Biochemist: Which surface does this antibody Fv cover on its target, a DUF1573 domain-containing protein from Gimesia?

The target sequence is MVTSLDDADSETPHGGILTQILVSNHSSSLVRVVGFSARCSCIERLFDLPRVLAPGDEVALEVKIYLPLPEGGAPAIVFVEEGQTVWKRKVYFIQ

The starting design is VH: EVQLVESGGGLVQPGGSLRLSCAASGYTITSSETHWVRQAPGKGLEWVGYNDLSVGLINYNEKFKGRFTISSDKSKNTAYLQMNSLRAEDTAVYYCSRGNFDEPLAYWGQGTLVTVSS VL: DIQMTQSPSSLSASVGDRVTITCRASQAIDDDLAWYQQKPGKAPKLLIYSADNLETGVPSRFSGSGSGTDFTLTISSLQPEDFATYYCQEDISLMYTFGQGTKVEIK

Structure prediction before any mutation:
């Protein structure tokens, strides 16, 4: 999953860029977002966990991004539980 | 240079306990995933568990149901595998490995042998 | 849980042969599949990550392909140093499941 930043997302002169990770449950079972790993200090989590998604639900996970980004983008992992399996969803923020 | 060195293996009787250490150098364990993988003599690789300190997550292969505990000491840059209630089938070489965002298990130690025998 | 099944369990081949090893996941794992090589008495070595990305320092005769549930490791021209056991592993879940291994022997 790659999330790009653009001028429309820049709105805070002191506190970085507000943006979102969109998580959609395309499965037939209940899904829970249970963890979030920011792989650089440039990403601030603005959402509480867990988040529960019924089949067909979508949730916006708000984050704040502090520039400059690392070369190659700012990486993160969203951990998603379905049944007994916890899936890793890799996310990159790029400029 | 990234290095991982396992220690603490040896001979132990069934029902006994043993703590393995994984001393990391060339990187900080708080910035990576530390995995434990074992291999019984003549058998395949079996994932034991991991610790991702950046998330505070520890997860185990269900097979080890509370007998094994993964922990770390950040001040010593060292990960631990505490093994309790050991059985003969736990006889194996135990490896620690470093995982990263895109490259699972790119760095491995040389392993430490645990033998569970009367 | 995700099960990883390798085929074949073992094979014999001659130097210069093209060798193909398959790995099947019980559930879709996108391209989050790694391949490892292990020689007797040594730690495993990462060959391929994300199904088709060659790890630094791995010879170009190794390649990976596949997505979803069916994956392949190919050695285009087997060399004597390729005698080893090969493992796949899913990297999409917190179980990090290995396949059972494929032993490649020189005929």
């Amino acid at each position: 999953m790659v999330t790009s930043l653009d001028d429309a997302d820049s709105e805070t002169p002191h506190g970085g860029i507000l943006t979102q990770i969109l998580v959609s449950n395309h499965s037939s079972s209940l899904v829970r977002v249970v963890g979030f790993s920011a792989r650089c200090s440039c990403i601030e989590r603005l959402f509480d966990l867990p988040r529960v998604l019924a089949p067909g639900d979508e949730v916006a996970l708000e984050v704040k991004i502090y520039l400059p980004l690392p070369e190659g983008g700012a990486p993160a992992i969203v951990f998603v539980e379905e049944g007994q399996t916890v899936w890793k969803r890799k996310v990159y923020f790029i400029q | 240079e990234v290095q991982l060195v396992e220690s603490g293996g040896g001979l132990v009787q069934p029902g006994g306990s043993l703590r393995l250490s994984c001393a990391a150098s060339g990187y900080t364990i708080t910035s990576s995933e530390t995995h434990w993988v074992r291999q019984a003599p003549g058998k395949g690789l079996e994932w034991v568990g991991y610790n991702d300190l950046s998330v505070g997550l520890i997860n185990y292969n269900e097979k080890f149901k509370g007998r094994f505990t993964i922990s770390s000491d950040k001040s010593k840059n060292t990960a631990y595998l505490q093994m309790n209630s050991l059985r003969a089938e736990d006889t194996a070489v135990y490896y620690c490995s470093r995982g990263n965002f895109d490259e699972p298990l790119a760095y491995w130690g040389q392993g430490t042998l645990v033998t569970v025998s009367s | 849980d995700i099960q990883m099944t390798q085929s074949p369990s073992s094979l014999s081949a001659s130097v210069g042969d093209r060798v193909t090893i398959t790995c099947r996941a019980s559930q879709a794992i996108d391209d989050d599949l790694a391949w490892y090589q292990q020689k007797p008495g040594k730690a495993p070595k990462l060959l391929i990550y994300s199904a088709d990305n060659l790890e630094t320092g791995v010879p170009s005769r190794f390649s990976g392909s596949g997505s979803g549930t069916d994956f392949t490791l190919t050695i285009s021209s087997l060399q004597p140093e390729d005698f080893a056991t090969y493992y796949c592993q899913e990297d999409i879940s917190l179980m990090y499941t290995f396949g059972q291994g494929t032993k490649v022997e020189i005929k």

Structural biologist: It covers mostly beta strands, where aromatic Phe79 and Trp87 lie near basic Arg39, Lys88 and Lys90. Antibody residues carry HC or LC for heavy or light chain, numbered sequentially along each; unprefixed residues are the target's. Every structure and effect on binding here is computed, with nothing measured.

Biochemist: Taking the start as the incumbent, our best so far, what happens with HC E33L, HC D52E, HC D102E and LC L94G?

Structural biologist: That mutant ranks far lower. It has no reliable pose, so its contacts are unknown. In the incumbent, HC Glu33 and HC Asp52 form salt bridges with Arg39, HC Asp102 hydrogen-bonds to Tyr92, and LC Leu94 rests against Phe79. No single replacement can be blamed.

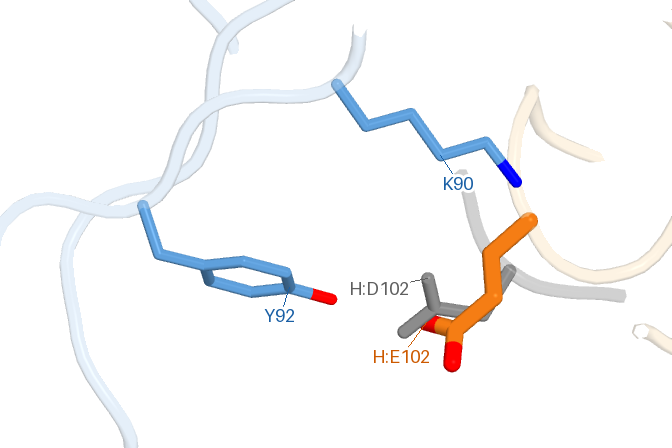
HC D102E laid onto the incumbent's pose near Lys90 and Tyr92, with the old side chain gray, the new one orange and target residues blue. In every panel, a dashed line is a polar contact in that particular model; the text goes by what most predictions agree on, which may be fewer bonds.

Biochemist: What about HC F101N, in CDR-H3?

Structural biologist: It is predicted to be roughly neutral, and the incumbent stays. The phenylalanine touches Arg39, Pro75, Ala76, Ile77, Lys90 and Tyr92. Asparagine keeps Ile77 and hydrogen-bonds to Ser37. The Arg39 salt bridges and the Tyr92 bond disappear, while the HC Ser31 backbone bonds to Arg39, so new polar contacts may offset the losses.

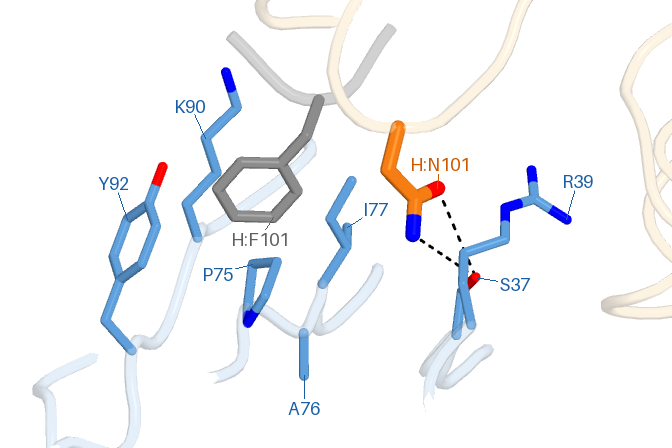
HC F101N with Ser37, Arg39, Pro75, Ile77 and Tyr92.

Biochemist: And LC S93W, in CDR-L3?

Structural biologist: It is predicted to diminish binding sharply. The serine only grazes the strand from Thr85 to Lys88. Tryptophan may be too bulky there, though without a trustworthy pose that remains an inference.

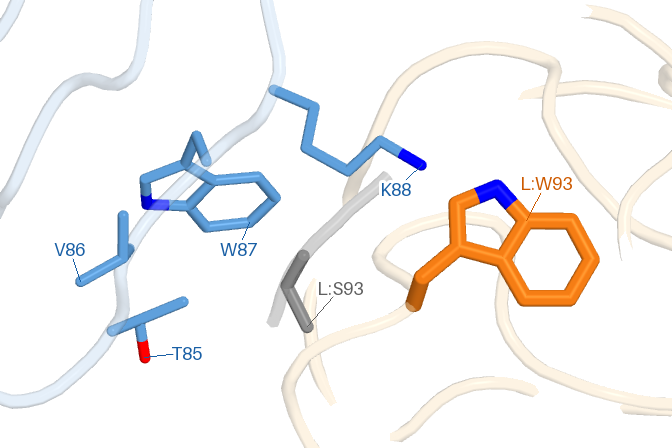
LC S93W laid onto the incumbent's pose beside Thr85, Val86, Trp87 and Lys88.

Biochemist: How does LC L94F fare, next door?

Structural biologist: It ranks far lower. The leucine nestles against Phe79, Val86 and Lys88 while its backbone pairs with that of Val86. The mutant cannot be placed with confidence; perhaps a rigid ring fits this spot poorly despite being hydrophobic.

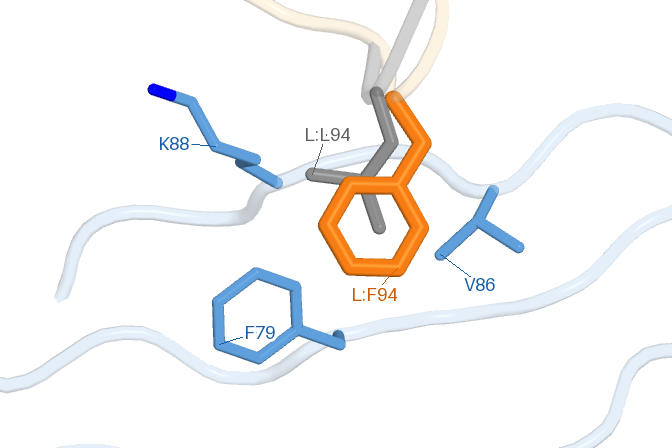
LC L94F with Phe79, Val86 and Lys88.

Biochemist: Suppose HC Y50F comes with LC I92M, LC S93R and LC Y96A?

Structural biologist: The combination is predicted to be strongly deleterious, and its pose is uncertain. HC Tyr50 and LC Ser93 have only glancing contacts to lose, but LC Ile92 lies against Trp87 and LC Tyr96 hydrogen-bonds to Lys88. Alanine cannot supply that side-chain bond, which may contribute.

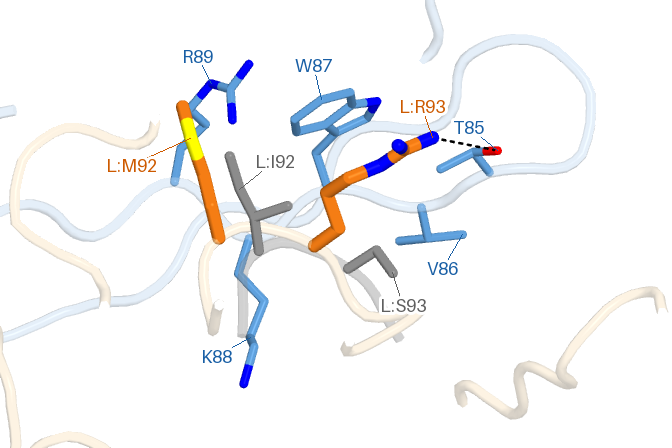
LC I92M and LC S93R along the target from Thr85 to Arg89.

Biochemist: What of HC V55P, HC F101L, HC D102E and LC L94F?

Structural biologist: This mutant is predicted to bind much more weakly. HC Pro55 keeps Ser37 and adds Phe36, and HC Glu102 retains the Tyr92 bond. However, HC Leu101 loses Arg39 and Ala76, and LC Phe94 loses Lys88. Since LC L94F ranks far lower alone, it is a plausible cause.

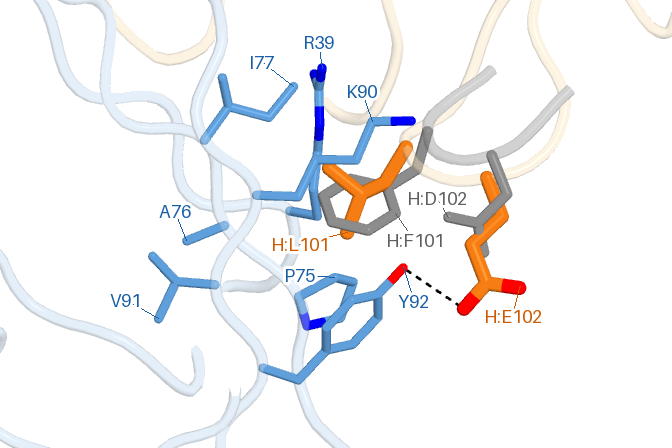
HC F101L and HC D102E with Arg39, Pro75, Ile77, Lys90 and Tyr92.

Biochemist: And HC D102Q with LC D91R, LC I92M and LC Y96N?

Structural biologist: That ranks lower. LC Asp91 forms salt bridges with Lys88 and Lys90, whereas arginine puts a positive charge beside Lys88. HC Gln102 still bonds to Tyr92, LC Asn96 still bonds to Lys88, and LC Met92 reaches Arg89 as well as Trp87. The charge reversal is a likely contributor, though it is not isolated.

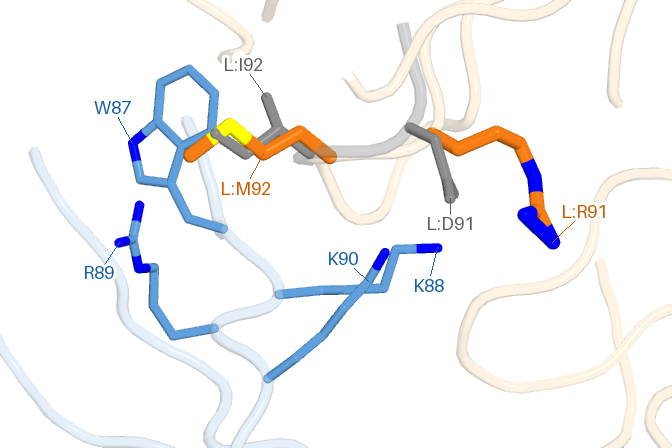
LC I92M and LC D91R with Trp87, Lys88, Arg89 and Lys90.

Biochemist: What does LC L94N do?

Structural biologist: It is predicted to diminish binding. Asparagine preserves the backbone pairing with Val86 and adds a hydrogen bond there, but gives up Phe79 and Lys88. The Arg39 salt bridges also vanish. An extra polar bond apparently cannot replace leucine's nonpolar fit.

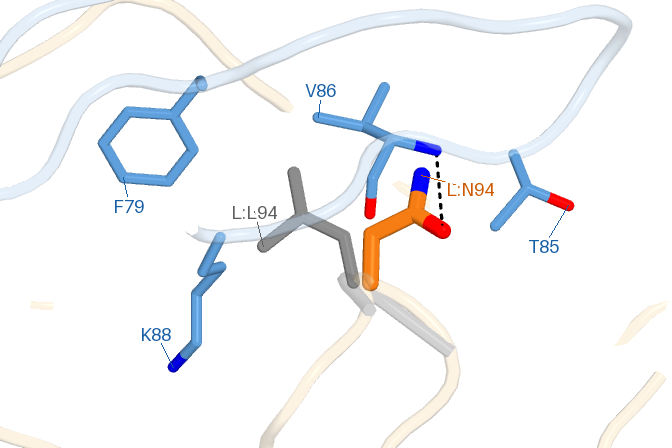
LC L94N with Phe79, Thr85, Val86 and Lys88.

Biochemist: How about HC D52P, HC F101V, LC D91S and LC Y96W?

Structural biologist: They rank far lower, with no dependable pose. The set removes acids that pair with Arg39, Lys88 and Lys90, shrinks the CDR-H3 phenylalanine and enlarges the tyrosine beside Lys88. Lost charge pairing and altered shape could both matter.

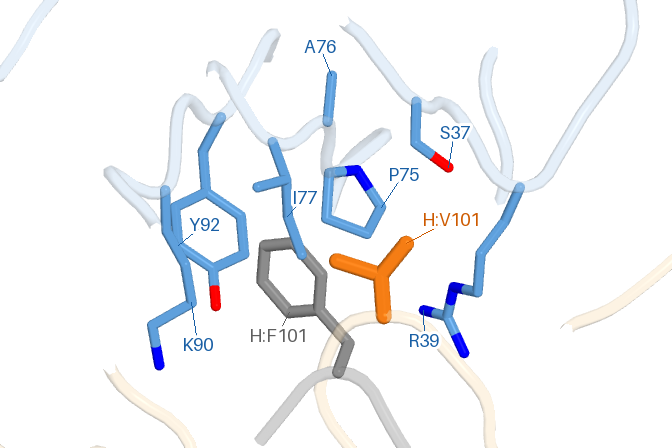
HC F101V with Arg39, Pro75, Ala76, Ile77 and Lys90.

Biochemist: And HC S54L together with LC Q27V, LC I92D and LC L94I?

Structural biologist: That mutant is predicted to bind more weakly. LC Val27 largely loses the glutamine's contact with Trp87, and the backbone bond between LC Asp1 and Thr85 goes. Yet HC Leu54 gains packing against Arg39, LC Asp92 adds a salt bridge to Arg89, and LC Ile94 keeps leucine's partners. The contacts do not clearly explain the drop.

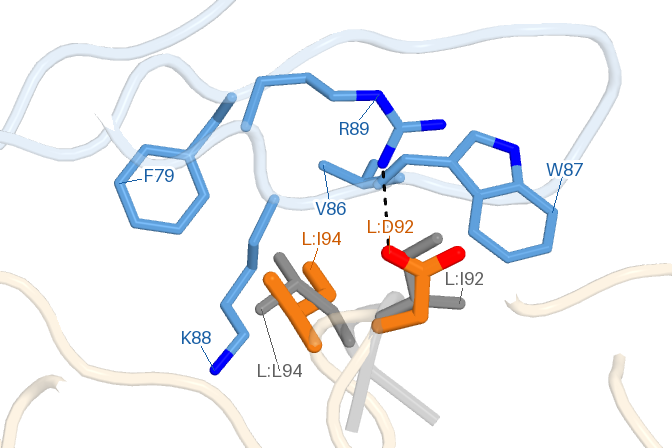
LC L94I and LC I92D with Phe79, Val86, Trp87, Lys88 and Arg89.

Biochemist: What comes of LC Q27W, LC I92M, LC S93Q and LC L94W?

Structural biologist: They are predicted to be highly deleterious. The original residues all sit along the strand bearing Trp87, and the replacements add considerable bulk. Crowding is a reasonable guess, but no reliable pose is available to check it.

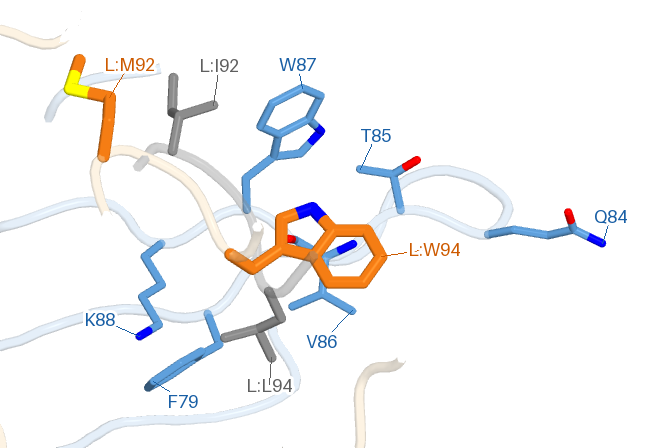
LC L94W and LC I92M with Phe79 and the stretch from Gln84 to Lys88.

Biochemist: What about LC Y96T alone?

Structural biologist: It ranks far lower. Tyrosine both leans on Lys88 and hydrogen-bonds to it, while threonine makes no lasting target contact. LC Leu94 loses its hold on Lys88 too, suggesting that the tyrosine's reach helps position that lysine.

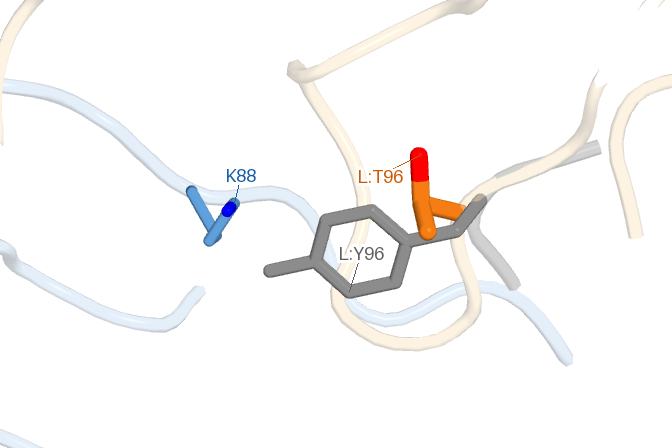
LC Y96T with Lys88.

Biochemist: And LC D32N, in CDR-L1?

Structural biologist: It is predicted to diminish binding. The aspartate only brushes Lys90, and asparagine actually gains a hydrogen bond to it, but HC Phe101 loses Lys90 and Tyr92. A negative charge near this basic patch may be worth more than a neutral bond.

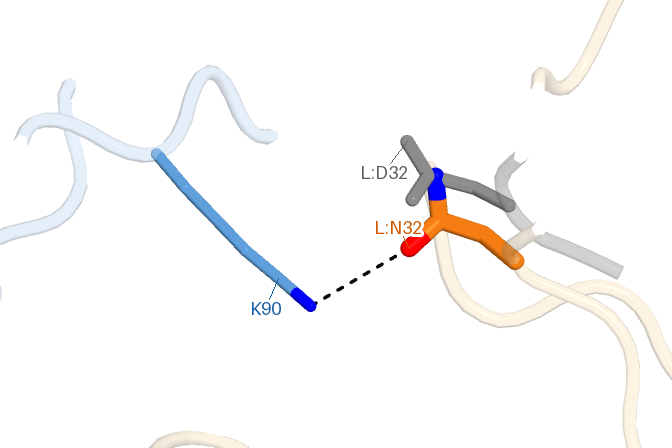
LC D32N with Lys90.

Biochemist: How does LC S93T compare?

Structural biologist: It is predicted to boost binding and becomes the incumbent. Where serine hardly meets the strand, threonine settles against Thr85 and Trp87. One added methyl group seems to fill a space that tryptophan would overfill.

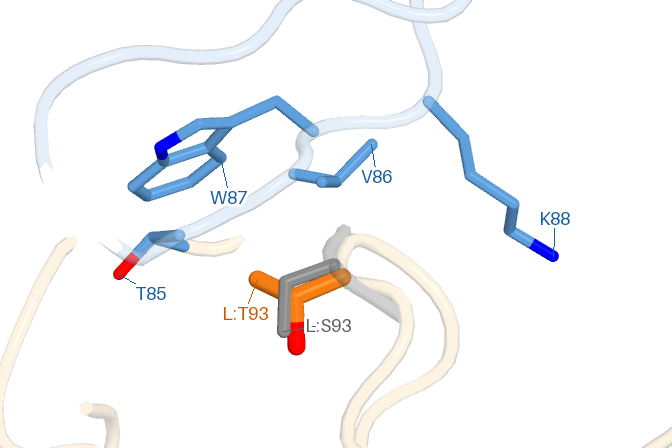
LC S93T with Thr85, Val86, Trp87 and Lys88.

Biochemist: On that background, what do HC S31G, HC S54N, LC I92W and LC Y96L do?

Structural biologist: They rank far lower, leaving the pose unresolved. Both serines merely skim Arg39, whereas LC Ile92 and LC Tyr96 engage Trp87 and Lys88. Losing the tyrosine is a suspect, given LC Y96T, but the other replacements may share responsibility.

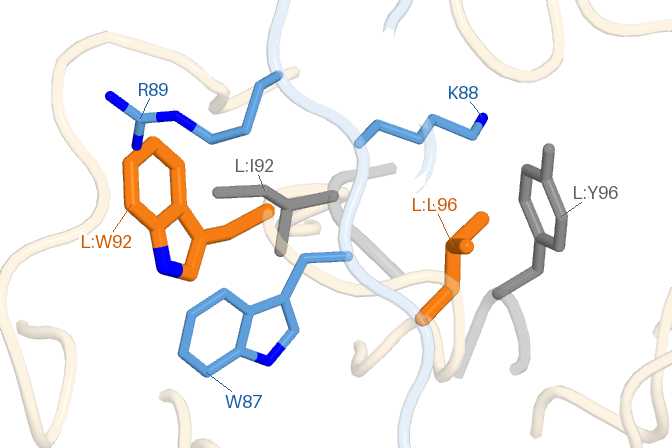
LC I92W and LC Y96L with Trp87, Lys88 and Arg89.

Biochemist: And HC D52N, HC V55I, HC E103I and HC L105G?

Structural biologist: This mutant is predicted to bind more tightly, so all four join LC S93T in the incumbent. In CDR-H2, HC Ile55 keeps valine's contact with Ser37 and extends to Phe79. HC Asn52 and HC Glu33 make no salt bridge to Arg39, which now pairs with HC Asp102. HC Phe101 gains Ala38 and stops packing against Lys90 and Tyr92.

HC positions 103 and 105 have no stable target contact before or after, so any effect there is probably indirect. Better coverage of Phe79 and a rearranged CDR-H3 could both help, but the credit cannot be divided.

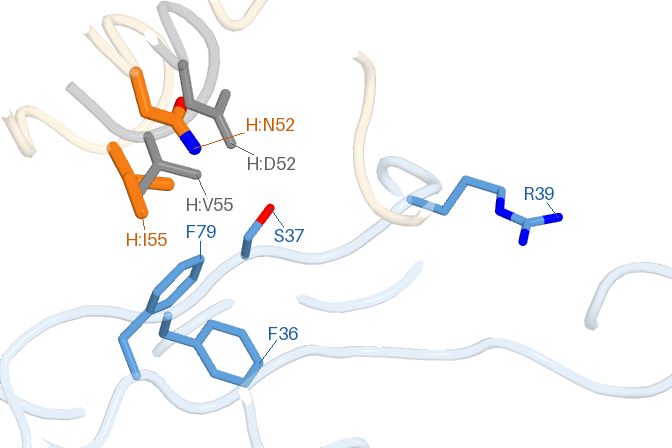
HC V55I and HC D52N with Phe36, Ser37, Arg39 and Phe79.

Biochemist: What about HC Y50H, HC I55H, LC T93S and LC Y96I?

Structural biologist: They are predicted to diminish binding greatly. HC His50 loses a faint contact with Phe79, while HC His55 keeps Phe79 and trades Ser37 for Gly35 and the Phe36 backbone. LC Ser93 gives up Thr85, and LC Ile96 loses the Lys88 bond. New salt bridges to Lys88 and Lys90 elsewhere apparently fail to compensate.

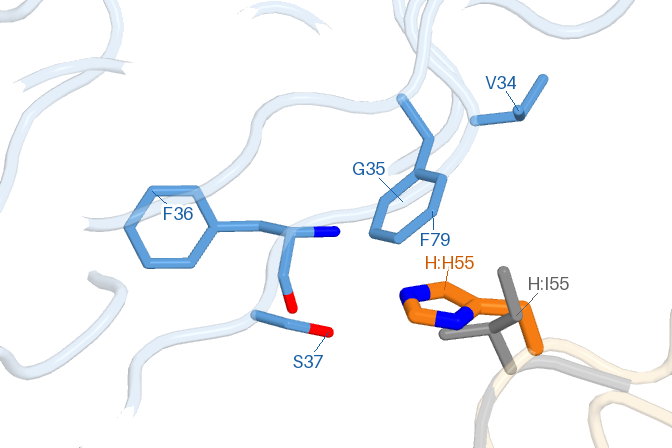
HC I55H, with the incumbent laid onto the new pose, beside Val34, Gly35, Phe36, Ser37 and Phe79.

Biochemist: Which design comes out best overall?

Structural biologist: The one carrying LC S93T, HC D52N, HC V55I, HC E103I and HC L105G. It ranks far higher than the start, and its interface is confidently predicted.

Its sequence is VH: EVQLVESGGGLVQPGGSLRLSCAASGYTITSSETHWVRQAPGKGLEWVGYNNLSIGLINYNEKFKGRFTISSDKSKNTAYLQMNSLRAEDTAVYYCSRGNFDIPGAYWGQGTLVTVSS VL: DIQMTQSPSSLSASVGDRVTITCRASQAIDDDLAWYQQKPGKAPKLLIYSADNLETGVPSRFSGSGSGTDFTLTISSLQPEDFATYYCQEDITLMYTFGQGTKVEIK

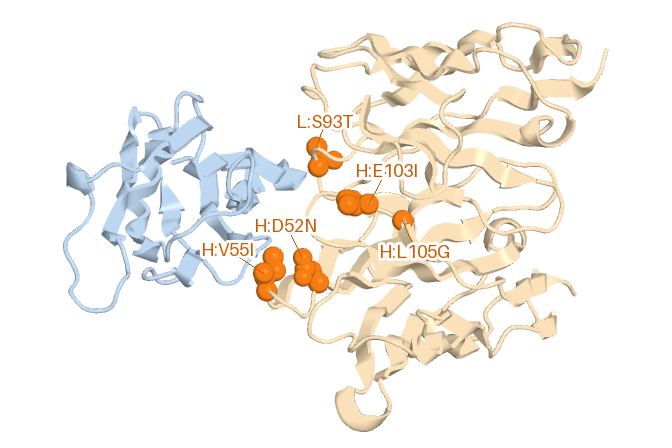
The whole final complex, with the target pale blue, the binder pale orange and side chains that differ from the start as orange spheres.

Biochemist: So what does this target want from a binder?

Structural biologist: The predictions favor a CDR-L3 that pairs its backbone with Val86 and Lys88 and carries closely fitting side chains: LC Ile92 on Trp87, small, branched LC Thr93 on Thr85 and Trp87, and aliphatic LC Leu94 on Phe79, Val86 and Lys88. LC Tyr96 supplies a long side chain with a polar tip for Lys88.

They also favor acids facing the basic residues, with LC Asp91 at Lys88, LC Asp32 at Lys90 and HC Asp102 at Arg39, although that arginine's partner can vary. Hydrophobic HC Ile55 and HC Leu57 cover Phe79, and LC Ile2 meets Trp87. HC Phe101 spans Ser37 to Arg39 and Pro75 to Ile77, though asparagine ranks about equally in the starting design.

They disfavor bulky rings at LC positions 93 and 94, a polar substitute for LC Leu94, shortening LC Tyr96, and neutralizing or probably reversing the negative charge near the target's lysines.